The target is an acyl dehydratase from Bauldia.

Target sequence: MIYDDIIVGSAHDFGAHTFTREEIKRFAGLYDPQHFHVDEDAAADSLLGGLCASGWHTASVMVGLLSRYFAREAERARLSGRPAAPMGPSPGFDDLRWIRPVYPDDTIAFVGEVSAKRVSKSRPQWGLVSIETTGANQKGEPVFSFIGHVFVARNAAP

Starting minibinder: SPAADFFYALDTSPPEEQLRILRNKLDRLESSGDDSEAVRYQIEDVKLMIEEVEENGGGTTFVF

In silico complex, binder last:
């Protein structure tokens, strides 16, 4: 997939992930050991009402799903004889929100909507693409949102 | 869950509504008759959240 293939307003299903109790404690024990992410009793007594995933865990899972999605789309294009290139670097994101807690055994499905694209004036072999990514749990309730920015090649990789 | 609904309401509300939600939560906790350590910690957390909204205004996203 290259810059010209990207359609503003298009929706992309990045896939879903089930957050297990064990996985929640493992991630948080290493990266975000707040009491409500690691200690069942402390979490039950907190405003969060029970053990829940670190917001950074949710975001990390999202980036993994997004990255694998675009790698598959690039490979599909290449195998079909269409122009393809890997995603470029990200210059950042905006409006990161952790909307609801993610509890054990929640399955979060992530969808990206392309909100903008523009060609880089200084490096016109690149375009900047903005994608609004949202995550929703198995009840359809939103838990995560952010606007990611990424450079996308305008020409196929060799 | 009631906890998830509480945080969703905060995320989707302007600052004046955030304060109303937080003050209602504080009133319920303080009038519950429950003096357990858990409720005392929740009261302190809600008070800190009120202070944050009052000092920094709208658009505050609560991190978990």
């Amino acid at each position: 997939m290259i810059y010209d293939d990207i359609i503003v307003g298009s929706a992309h299903d990045f896939g879903a992930h089930t957050f297990t109790r064990e996985e929640i404690k493992r991630f948080a024990g290493l990266y975000d050991p707040q009491h409500f992410h690691v200690d069942e009793d402390a979490a039950a007594d907190s405003l969060l009402g029970g053990l829940c995933a670190s917001g950074w865990h949710t975001a990390s899972v999202m980036v993994g799903l997004l990255s694998r999605y675009f790698a598959r789309e690039a490979e599909r294009a290449r195998l079909s004889g269409r122009p393809a290139a890997p995603m470029g670097p990200s210059p950042g994101f905006d409006d990161l929100r952790w909307i609801r807690p993610v509890y054990p055994d929640d399955t979060i499905a992530f969808v990206g909507e392309v909100s903008a694209k523009r060609v880089s004036k200084s490096r016109p072999q690149w375009g900047l693409v903005s994608i609004e990514t949202t995550g929703a749990n198995q009840k359809g309730e939103p838990v995560f949102s952010f606007i990611g920015h990424v450079f996308v090649a305008r020409n196929a990789a060799p | 869950s009631p906890a998830a609904d509480f945080f969703y309401a905060l995320d989707t509300s302007p600052p004046e509504e955030q304060l109303r939600i937080l003050r209602n939560k504080l009133d319920r906790l303080e009038s519950s008759g429950d003096d357990s350590e858990a409720v005392r910690y929740q009261i302190e957390d809600v008070k800190l959240m009120i202070e944050e909204v009052e000092e920094n205004g709208g658009g505050t996203t609560f991190v978990f």

Every structure and every effect on binding described here is a computed estimate, not a measurement.

## Trial 1: Position 62

Against the incumbent, at this point the starting design, the F62S variant was predicted to be the weaker binder. Phe62, in the binder's C-terminal loop, had only grazed target Trp98, yet with serine there the complex could not be placed reliably. So marginal a contact does not explain the loss. The ring may have helped shape the loop itself. The starting design was retained.

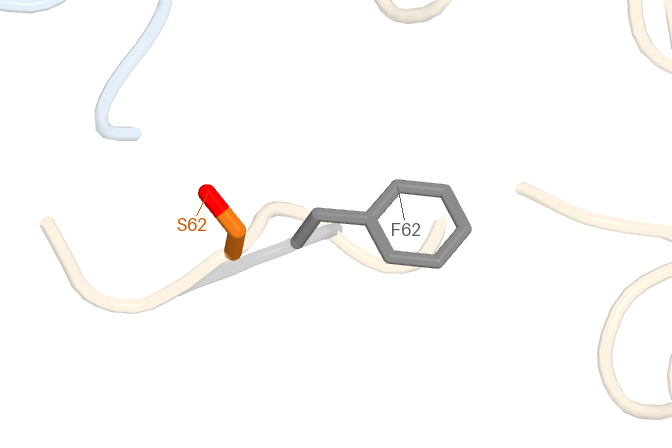
F62S, with no target residue near enough to be drawn; in the close-ups the old side chain is gray, the new one orange and target residues blue. In every panel, a dashed line is a polar contact in that particular model; the text follows the consensus of the predictions, so the two can differ.

## Trial 2: Positions 62 and 64

The F62M+F64G variant was computed to bind far less tightly than the incumbent, and it had no well-defined binding mode. The binder's terminal Phe64 had rested against target Leu48, Trp98, Arg100 and Pro101, while its backbone hydrogen-bonded to that of target Gly55. Glycine can still make backbone bonds, but it offers no side chain for packing and loosens the chain. That was a plausible cause, although the loss of the Phe62 ring may have contributed. Both mutations were dropped.

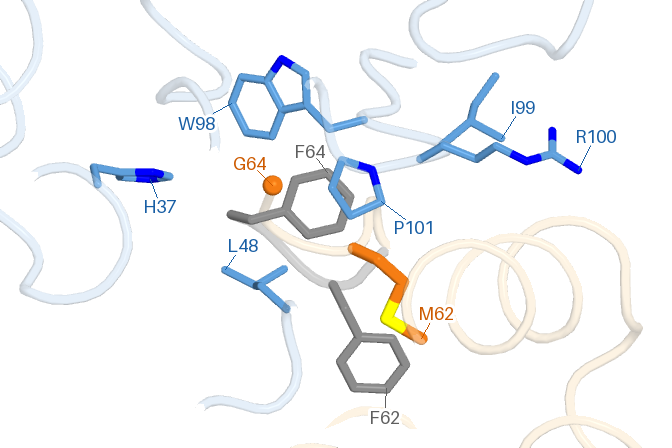
F62M+F64G beside target His37, Leu48, Trp98, Ile99, Arg100 and Pro101.

## Trial 3: Positions 1 and 8

Once S1W+Y8W was introduced, the predicted interaction weakened sharply. Binder Ser1 had made only glancing contact with target Tyr103, whereas Tyr8, on the first helix, had lain against target Ile99 and Arg100. The variant gave no dependable structure of the complex. Tryptophan's fused rings may have been too broad for the space that tyrosine filled, but the two mutations could not be judged separately. Neither was kept.

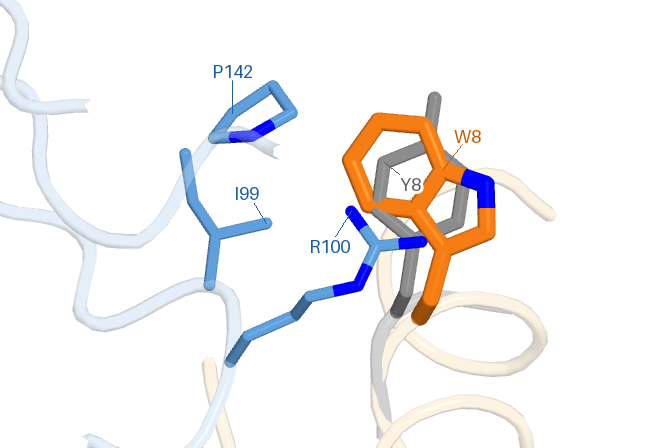
Y8W with target Ile99, Arg100 and Pro142.

## Trial 4: Positions 4 and 7

The A4R+F7W variant was expected to bind much less avidly than the incumbent, and its position on the target was uncertain. Both sites lay on the binder's first helix. Ala4 had sat at the fringe of target Arg100, Pro101 and Tyr103, and Phe7 had covered the nonpolar patch formed by target Leu47, Leu48 and Pro101. An arginine at position 4 would bring bulk and positive charge close to Arg100, while tryptophan could overfill the patch. Either might account for the result, and both were discarded.

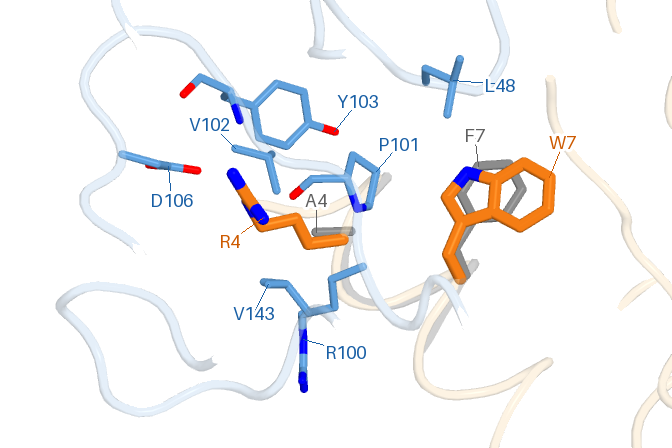
A4R+F7W overlaid on the earlier design's pose, near target Leu48, Arg100, Pro101 and Tyr103.

## Trial 5: Position 4

Predicted binding with A4S improved. Where alanine had merely brushed the target, binder Ser4 formed a hydrogen bond to target Arg100. Next to it, binder Asp5 gained a salt bridge to the same arginine, and binder Asp11 added packing against target Arg97. Serine supplies a hydrogen-bond acceptor with very little extra volume, and it may have held Arg100 where Asp5 could reach it. As a single mutation, A4S could be credited with the gain, and the variant became the incumbent.

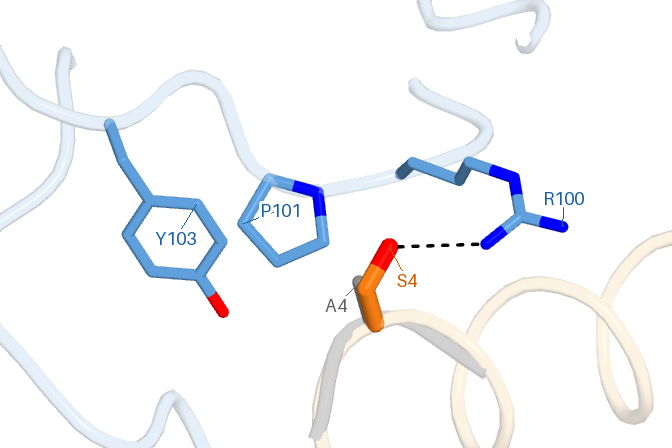
A4S with target Arg100, Pro101 and Tyr103.

## Trial 6: Positions 8 and 42

Compared with the incumbent, the Y8L+Q42E variant was probably a far weaker binder, and no clear docking arrangement emerged. Binder Tyr8 had spread across target Ile99, Arg100 and Pro142, a surface that leucine, with no flat ring, would cover less well. Gln42, on the binder's third helix, had hydrogen-bonded to the backbone of target Asp45 and leaned on target Ser46 and Leu47. Glutamate lacks the amide donor of glutamine and would place a negative charge beside that aspartate. Both changes were plausible liabilities, and neither was retained.

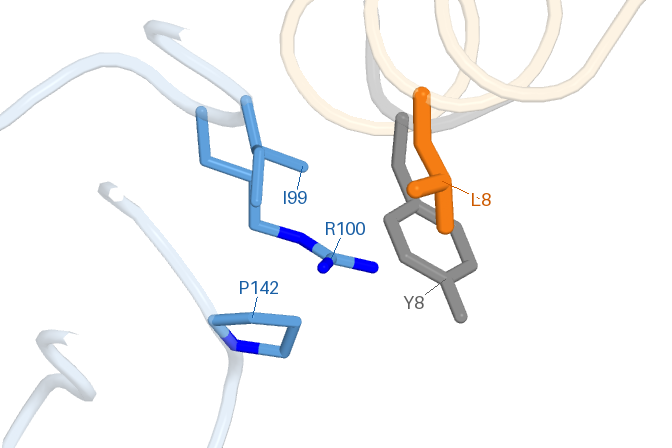
Y8L with target Ile99, Arg100 and Pro142.

## Trial 7: Positions 4, 11 and 37

The S4A+D11E+E37P variant bound less tightly than the incumbent in the prediction. Restoring alanine at binder position 4 removed the hydrogen bond to target Arg100. Binder Glu11 kept the salt bridge to target Arg97 and the contact with Ile99, but no longer packed against the arginine. Position 37, on the binder's third helix, had no steady contact as either glutamate or proline.

A new backbone hydrogen bond from binder Tyr8 to target Ile99, and packing of binder Thr61 on target Trp98, did not compensate. Given trial 5, the loss of serine was the likeliest cause, though the others could have played a part. The incumbent stood.

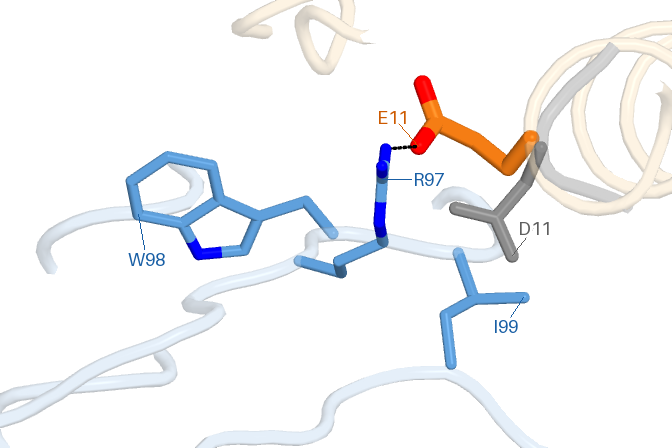
D11E with target Arg97, Trp98 and Ile99.

## Trial 8: Positions 11 and 64

With D11W+F64H in place, the modelled interaction weakened. Binder Trp11 lay along target Arg97, Trp98 and Ile99 and hydrogen-bonded to the Trp98 backbone, but the salt bridge to Arg97 was gone. Binder His64 preserved the contacts with target Leu48 and Gly55, reached Pro101 and also bonded to the Trp98 backbone. Binder Tyr8 gained a backbone bond to target Ile99.

These added contacts did not yield a better design. The lost charge pair, or the cost of burying a more polar ring at position 64, may have outweighed them. The pair was set aside.

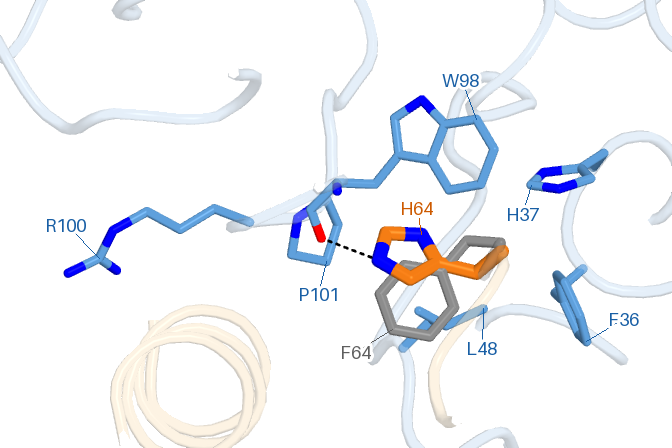
F64H among target Phe36, His37, Leu48, Trp98, Arg100 and Pro101.

## Trial 9: Positions 4 and 38

The S4T+A38M variant was predicted to bind much less avidly than the incumbent, and it could not be positioned with confidence. Threonine retains the hydroxyl with which binder Ser4 had engaged target Arg100, but its branched side chain is bulkier and less suited to a helix. Ala38, on the binder's third helix, had sat against target Asp45, where methionine would need considerably more room. Crowding at either site was a reasonable inference. Neither mutation was carried forward.

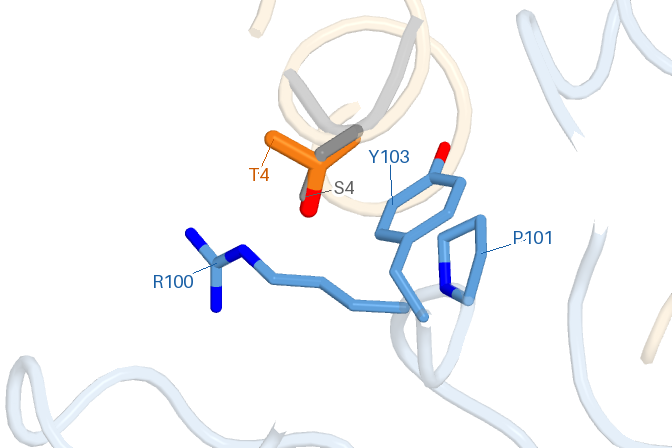
S4T with target Arg100, Pro101 and Tyr103.

## Trial 10: Positions 7 and 38

Computed binding with F7L+A38N worsened. Binder Leu7 still met target Leu48 and Pro101 but fell short of Leu47, while binder Asn38 touched target Asp45 as alanine had. Elsewhere, binder Val63 reached target Arg100 and Pro101, and the backbone of binder Phe64 bonded to target His37. In exchange, packing was lost between binder Asp11 and target Arg97, binder Gln42 and target Ser46, and binder Phe64 and target Leu48.

The smaller leucine may have left the nonpolar patch underfilled, although a larger residue at position 38 could also have shifted the fit. The incumbent was unchanged.

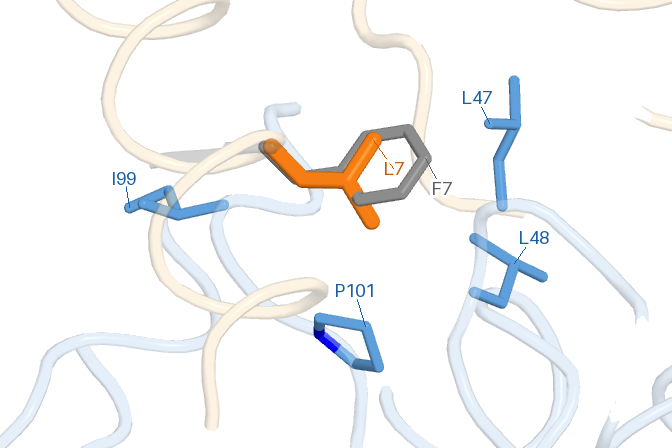
F7L with target Leu47, Leu48, Ile99 and Pro101.

## Trial 11: Positions 8 and 11

Set against the incumbent, the Y8F+D11S variant was probably an equally good binder. Binder Phe8 stayed on target Ile99 and Arg100, lost touch with Pro142 and formed a backbone hydrogen bond with Ile99. Binder Ser11 gave up its contacts with target Arg97 but hydrogen-bonded to the Ile99 backbone.

This suggested that the ring at position 8 mattered more than its hydroxyl, and that the salt bridge at position 11 was replaceable, at least in this combination. With no clear gain, the variant was not adopted.

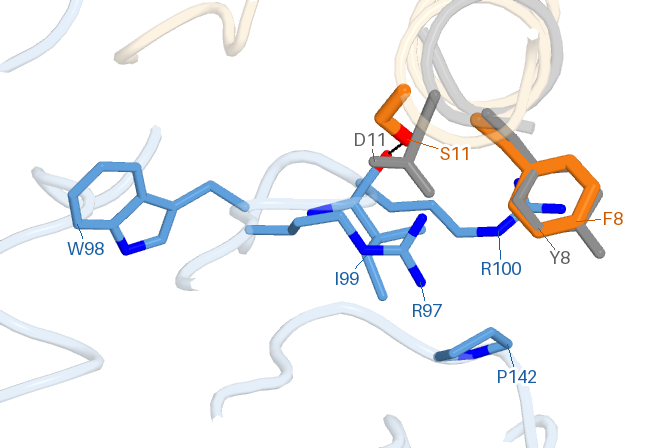
Y8F+D11S with target Arg97, Trp98, Ile99, Arg100 and Pro142.

## Trial 12: Positions 54, 60 and 63

The E54K+T60K+V63N variant was computed to bind more tightly than the incumbent. Binder positions 54, on the third helix, and 60, in the terminal loop, had no lasting target contact before or after. Binder Asn63 rested on target Trp98 just as valine had, and binder Asp11 ceased to pack on target Arg97.

The contacts did not explain the gain. A more positive overall charge or a change in the loop's preferred shape might have contributed, but no mutation was tested alone. All three entered the new incumbent.

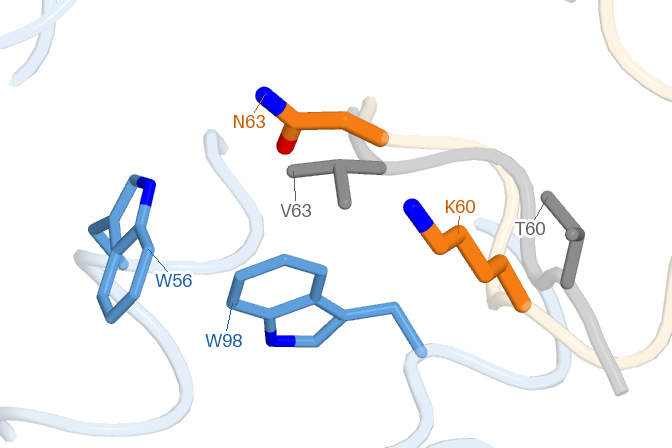
V63N and T60K with target Trp56 and Trp98.

## Trial 13: Positions 45 and 61

Once D45K+T61N was introduced, the predicted interaction strengthened. Binder Thr61 had leaned on target Arg97, whereas Asn61 hydrogen-bonded to the backbone at target Leu96 and Trp98 and packed on Trp98. Binder Asn63 now bonded to the backbone at target Trp98 and Ile99 and touched Pro101, while binder Phe64 drew away from target Leu48, Arg100 and Pro101. An asparagine amide can both donate and accept hydrogen bonds, which suits an exposed stretch of main chain.

On the binder's third helix, Lys45 touched target Leu47 as aspartate had. The reseated loop was the more visible change, but the charge reversal may also have helped. Both mutations were carried forward.

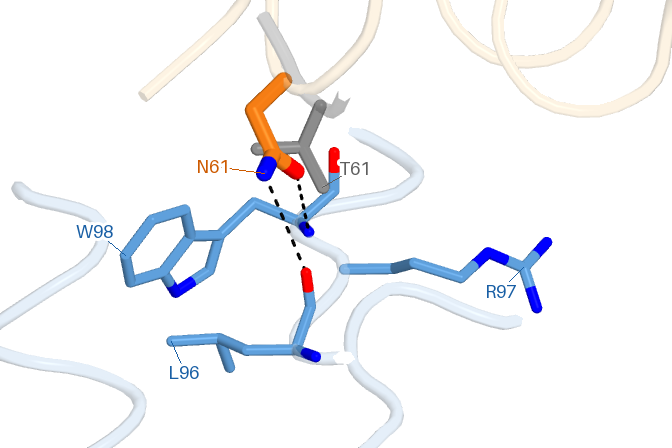
T61N with target Leu96, Arg97 and Trp98.

## Trial 14: Positions 5 and 61

The D5E+N61Y variant was expected to bind far less avidly than the incumbent, and its binding mode was unresolved. Binder Asp5 had paired with target Arg100 while lying near the like charge of target Glu141, so a longer acid might have disturbed the pairing or increased the repulsion. Tyrosine at binder position 61 replaced the compact amide that had bonded to the backbone of target Leu96 and Trp98, and its ring probably could not take the same place. Both mutations were rejected.

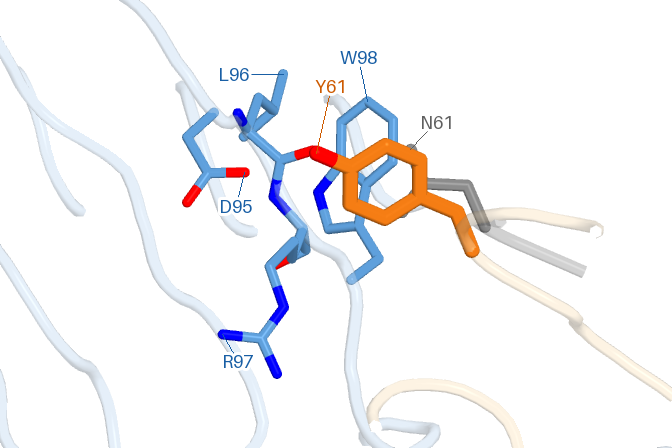
N61Y overlaid on the earlier design's pose, beside target Asp95, Leu96, Arg97 and Trp98.

## Trial 15: Positions 41 and 44

Predicted binding with Y41M+E44A improved. Both sites lay on the binder's third helix. Tyr41 had packed against target His35, but Met41 made no steady contact, and position 44 made none in either form. The contacts therefore offered no explanation. Methionine and alanine both favor helices, and the removal of glutamate again made the binder less negative, so the benefit may have been indirect. The pair passed into the new incumbent.

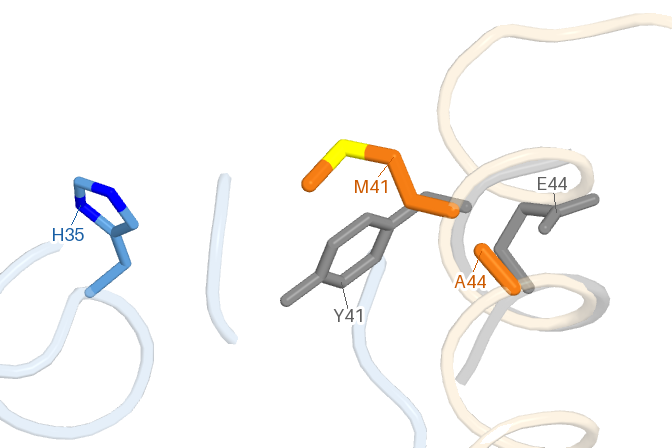
Y41M+E44A with target His35.

## Trial 16: Positions 25 and 61

Relative to the incumbent, the K25D+N61W variant was probably a much weaker binder, with no trustworthy placement on the target. Lys25, on the binder's second helix, had only skimmed target Leu47, although reversing its charge could have had wider effects. Tryptophan at binder position 61, like tyrosine before it, put a large ring where asparagine had bonded to the target backbone. The recurrence cast suspicion on position 61 without isolating it. The incumbent was retained.

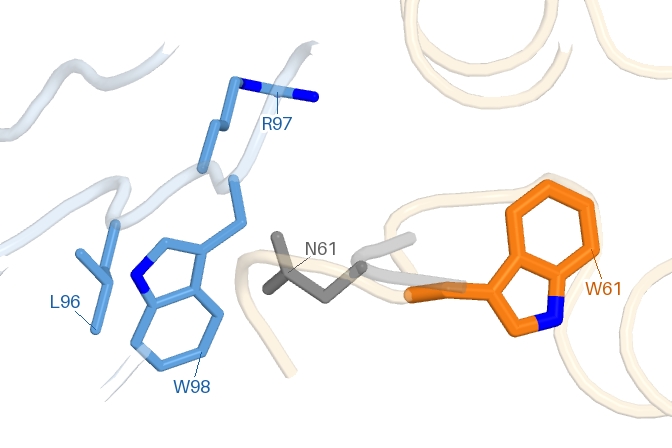
N61W overlaid on the earlier design's pose, beside target Leu96, Arg97 and Trp98.

## Trial 17: Positions 38, 45 and 61

The A38I+K45N+N61L variant was modelled to bind far less tightly than the incumbent, and the geometry of its complex was uncertain. Isoleucine added branched bulk where binder Ala38 had met target Asp45, and asparagine replaced the long, charged binder Lys45 that had lain on target Leu47. Leucine at binder position 61 resembles asparagine in shape but has no side-chain hydrogen-bonding groups, which suggested that polarity mattered there as well as size. The blame could not be apportioned, and none of the three was kept.

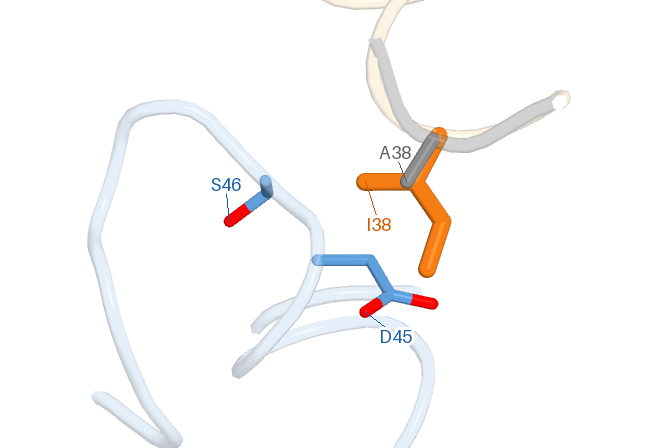
A38I overlaid on the earlier design's pose, beside target Asp45 and Ser46.

## The resulting design

The best design overall was the incumbent from trial 15, carrying A4S+Y41M+E44A+D45K+E54K+T60K+T61N+V63N. It was predicted to bind far better than the starting design, and its interface was modelled with confidence.

Final sequence: SPASDFFYALDTSPPEEQLRILRNKLDRLESSGDDSEAVRMQIAKVKLMIEEVKENGGGKNFNF

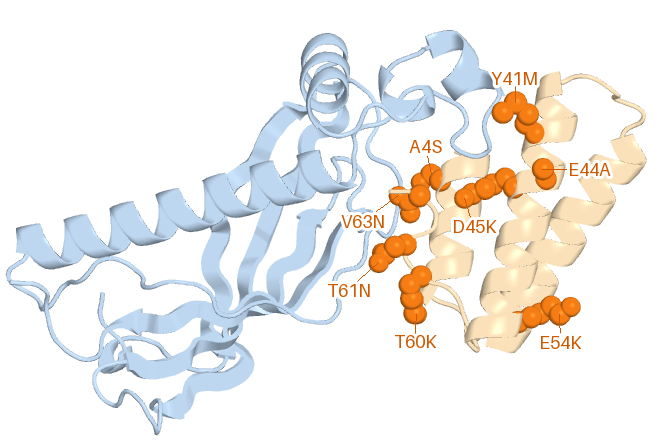
The whole final complex, with the target pale blue, the binder pale orange and the side chains that differ from the start shown as orange spheres.

## What the target wants from a binder

On the binder's first helix, the predictions favored a small hydroxyl at position 4, with Ser4 and Asp5 together engaging target Arg100. They favored phenylalanine at position 7 over target Leu47, Leu48 and Pro101, and tyrosine or phenylalanine at position 8 over target Ile99 and Arg100. Position 11 accommodated aspartate paired with target Arg97 or, alongside Phe8, serine bonded to the target backbone.

On the third helix, the favored arrangement kept alanine at position 38 against target Asp45, glutamine at position 42 bonded to that residue's backbone, and Lys45 and Val46 on target Leu47. In the terminal loop, it placed asparagines at positions 61 and 63 along the target backbone from Leu96 to Trp98, retained Phe62, and ended with Phe64 packed on target Trp98 and held by backbone bonds to target His37 and Gly55. The later gains all made the binder less negative, though charge was never tested alone.

The predictions disfavored residues larger than serine at position 4 or alanine at 38, tryptophan or leucine at 7 and 8, glutamate at 42, bulky hydrophobic residues at 61, and loss of phenylalanine at 62 or 64. Most of these warnings came from combined mutations and remain inferences. Overall, the predictions favored closely sized rings on the target's nonpolar patches and compact polar groups along its arginines and exposed backbone.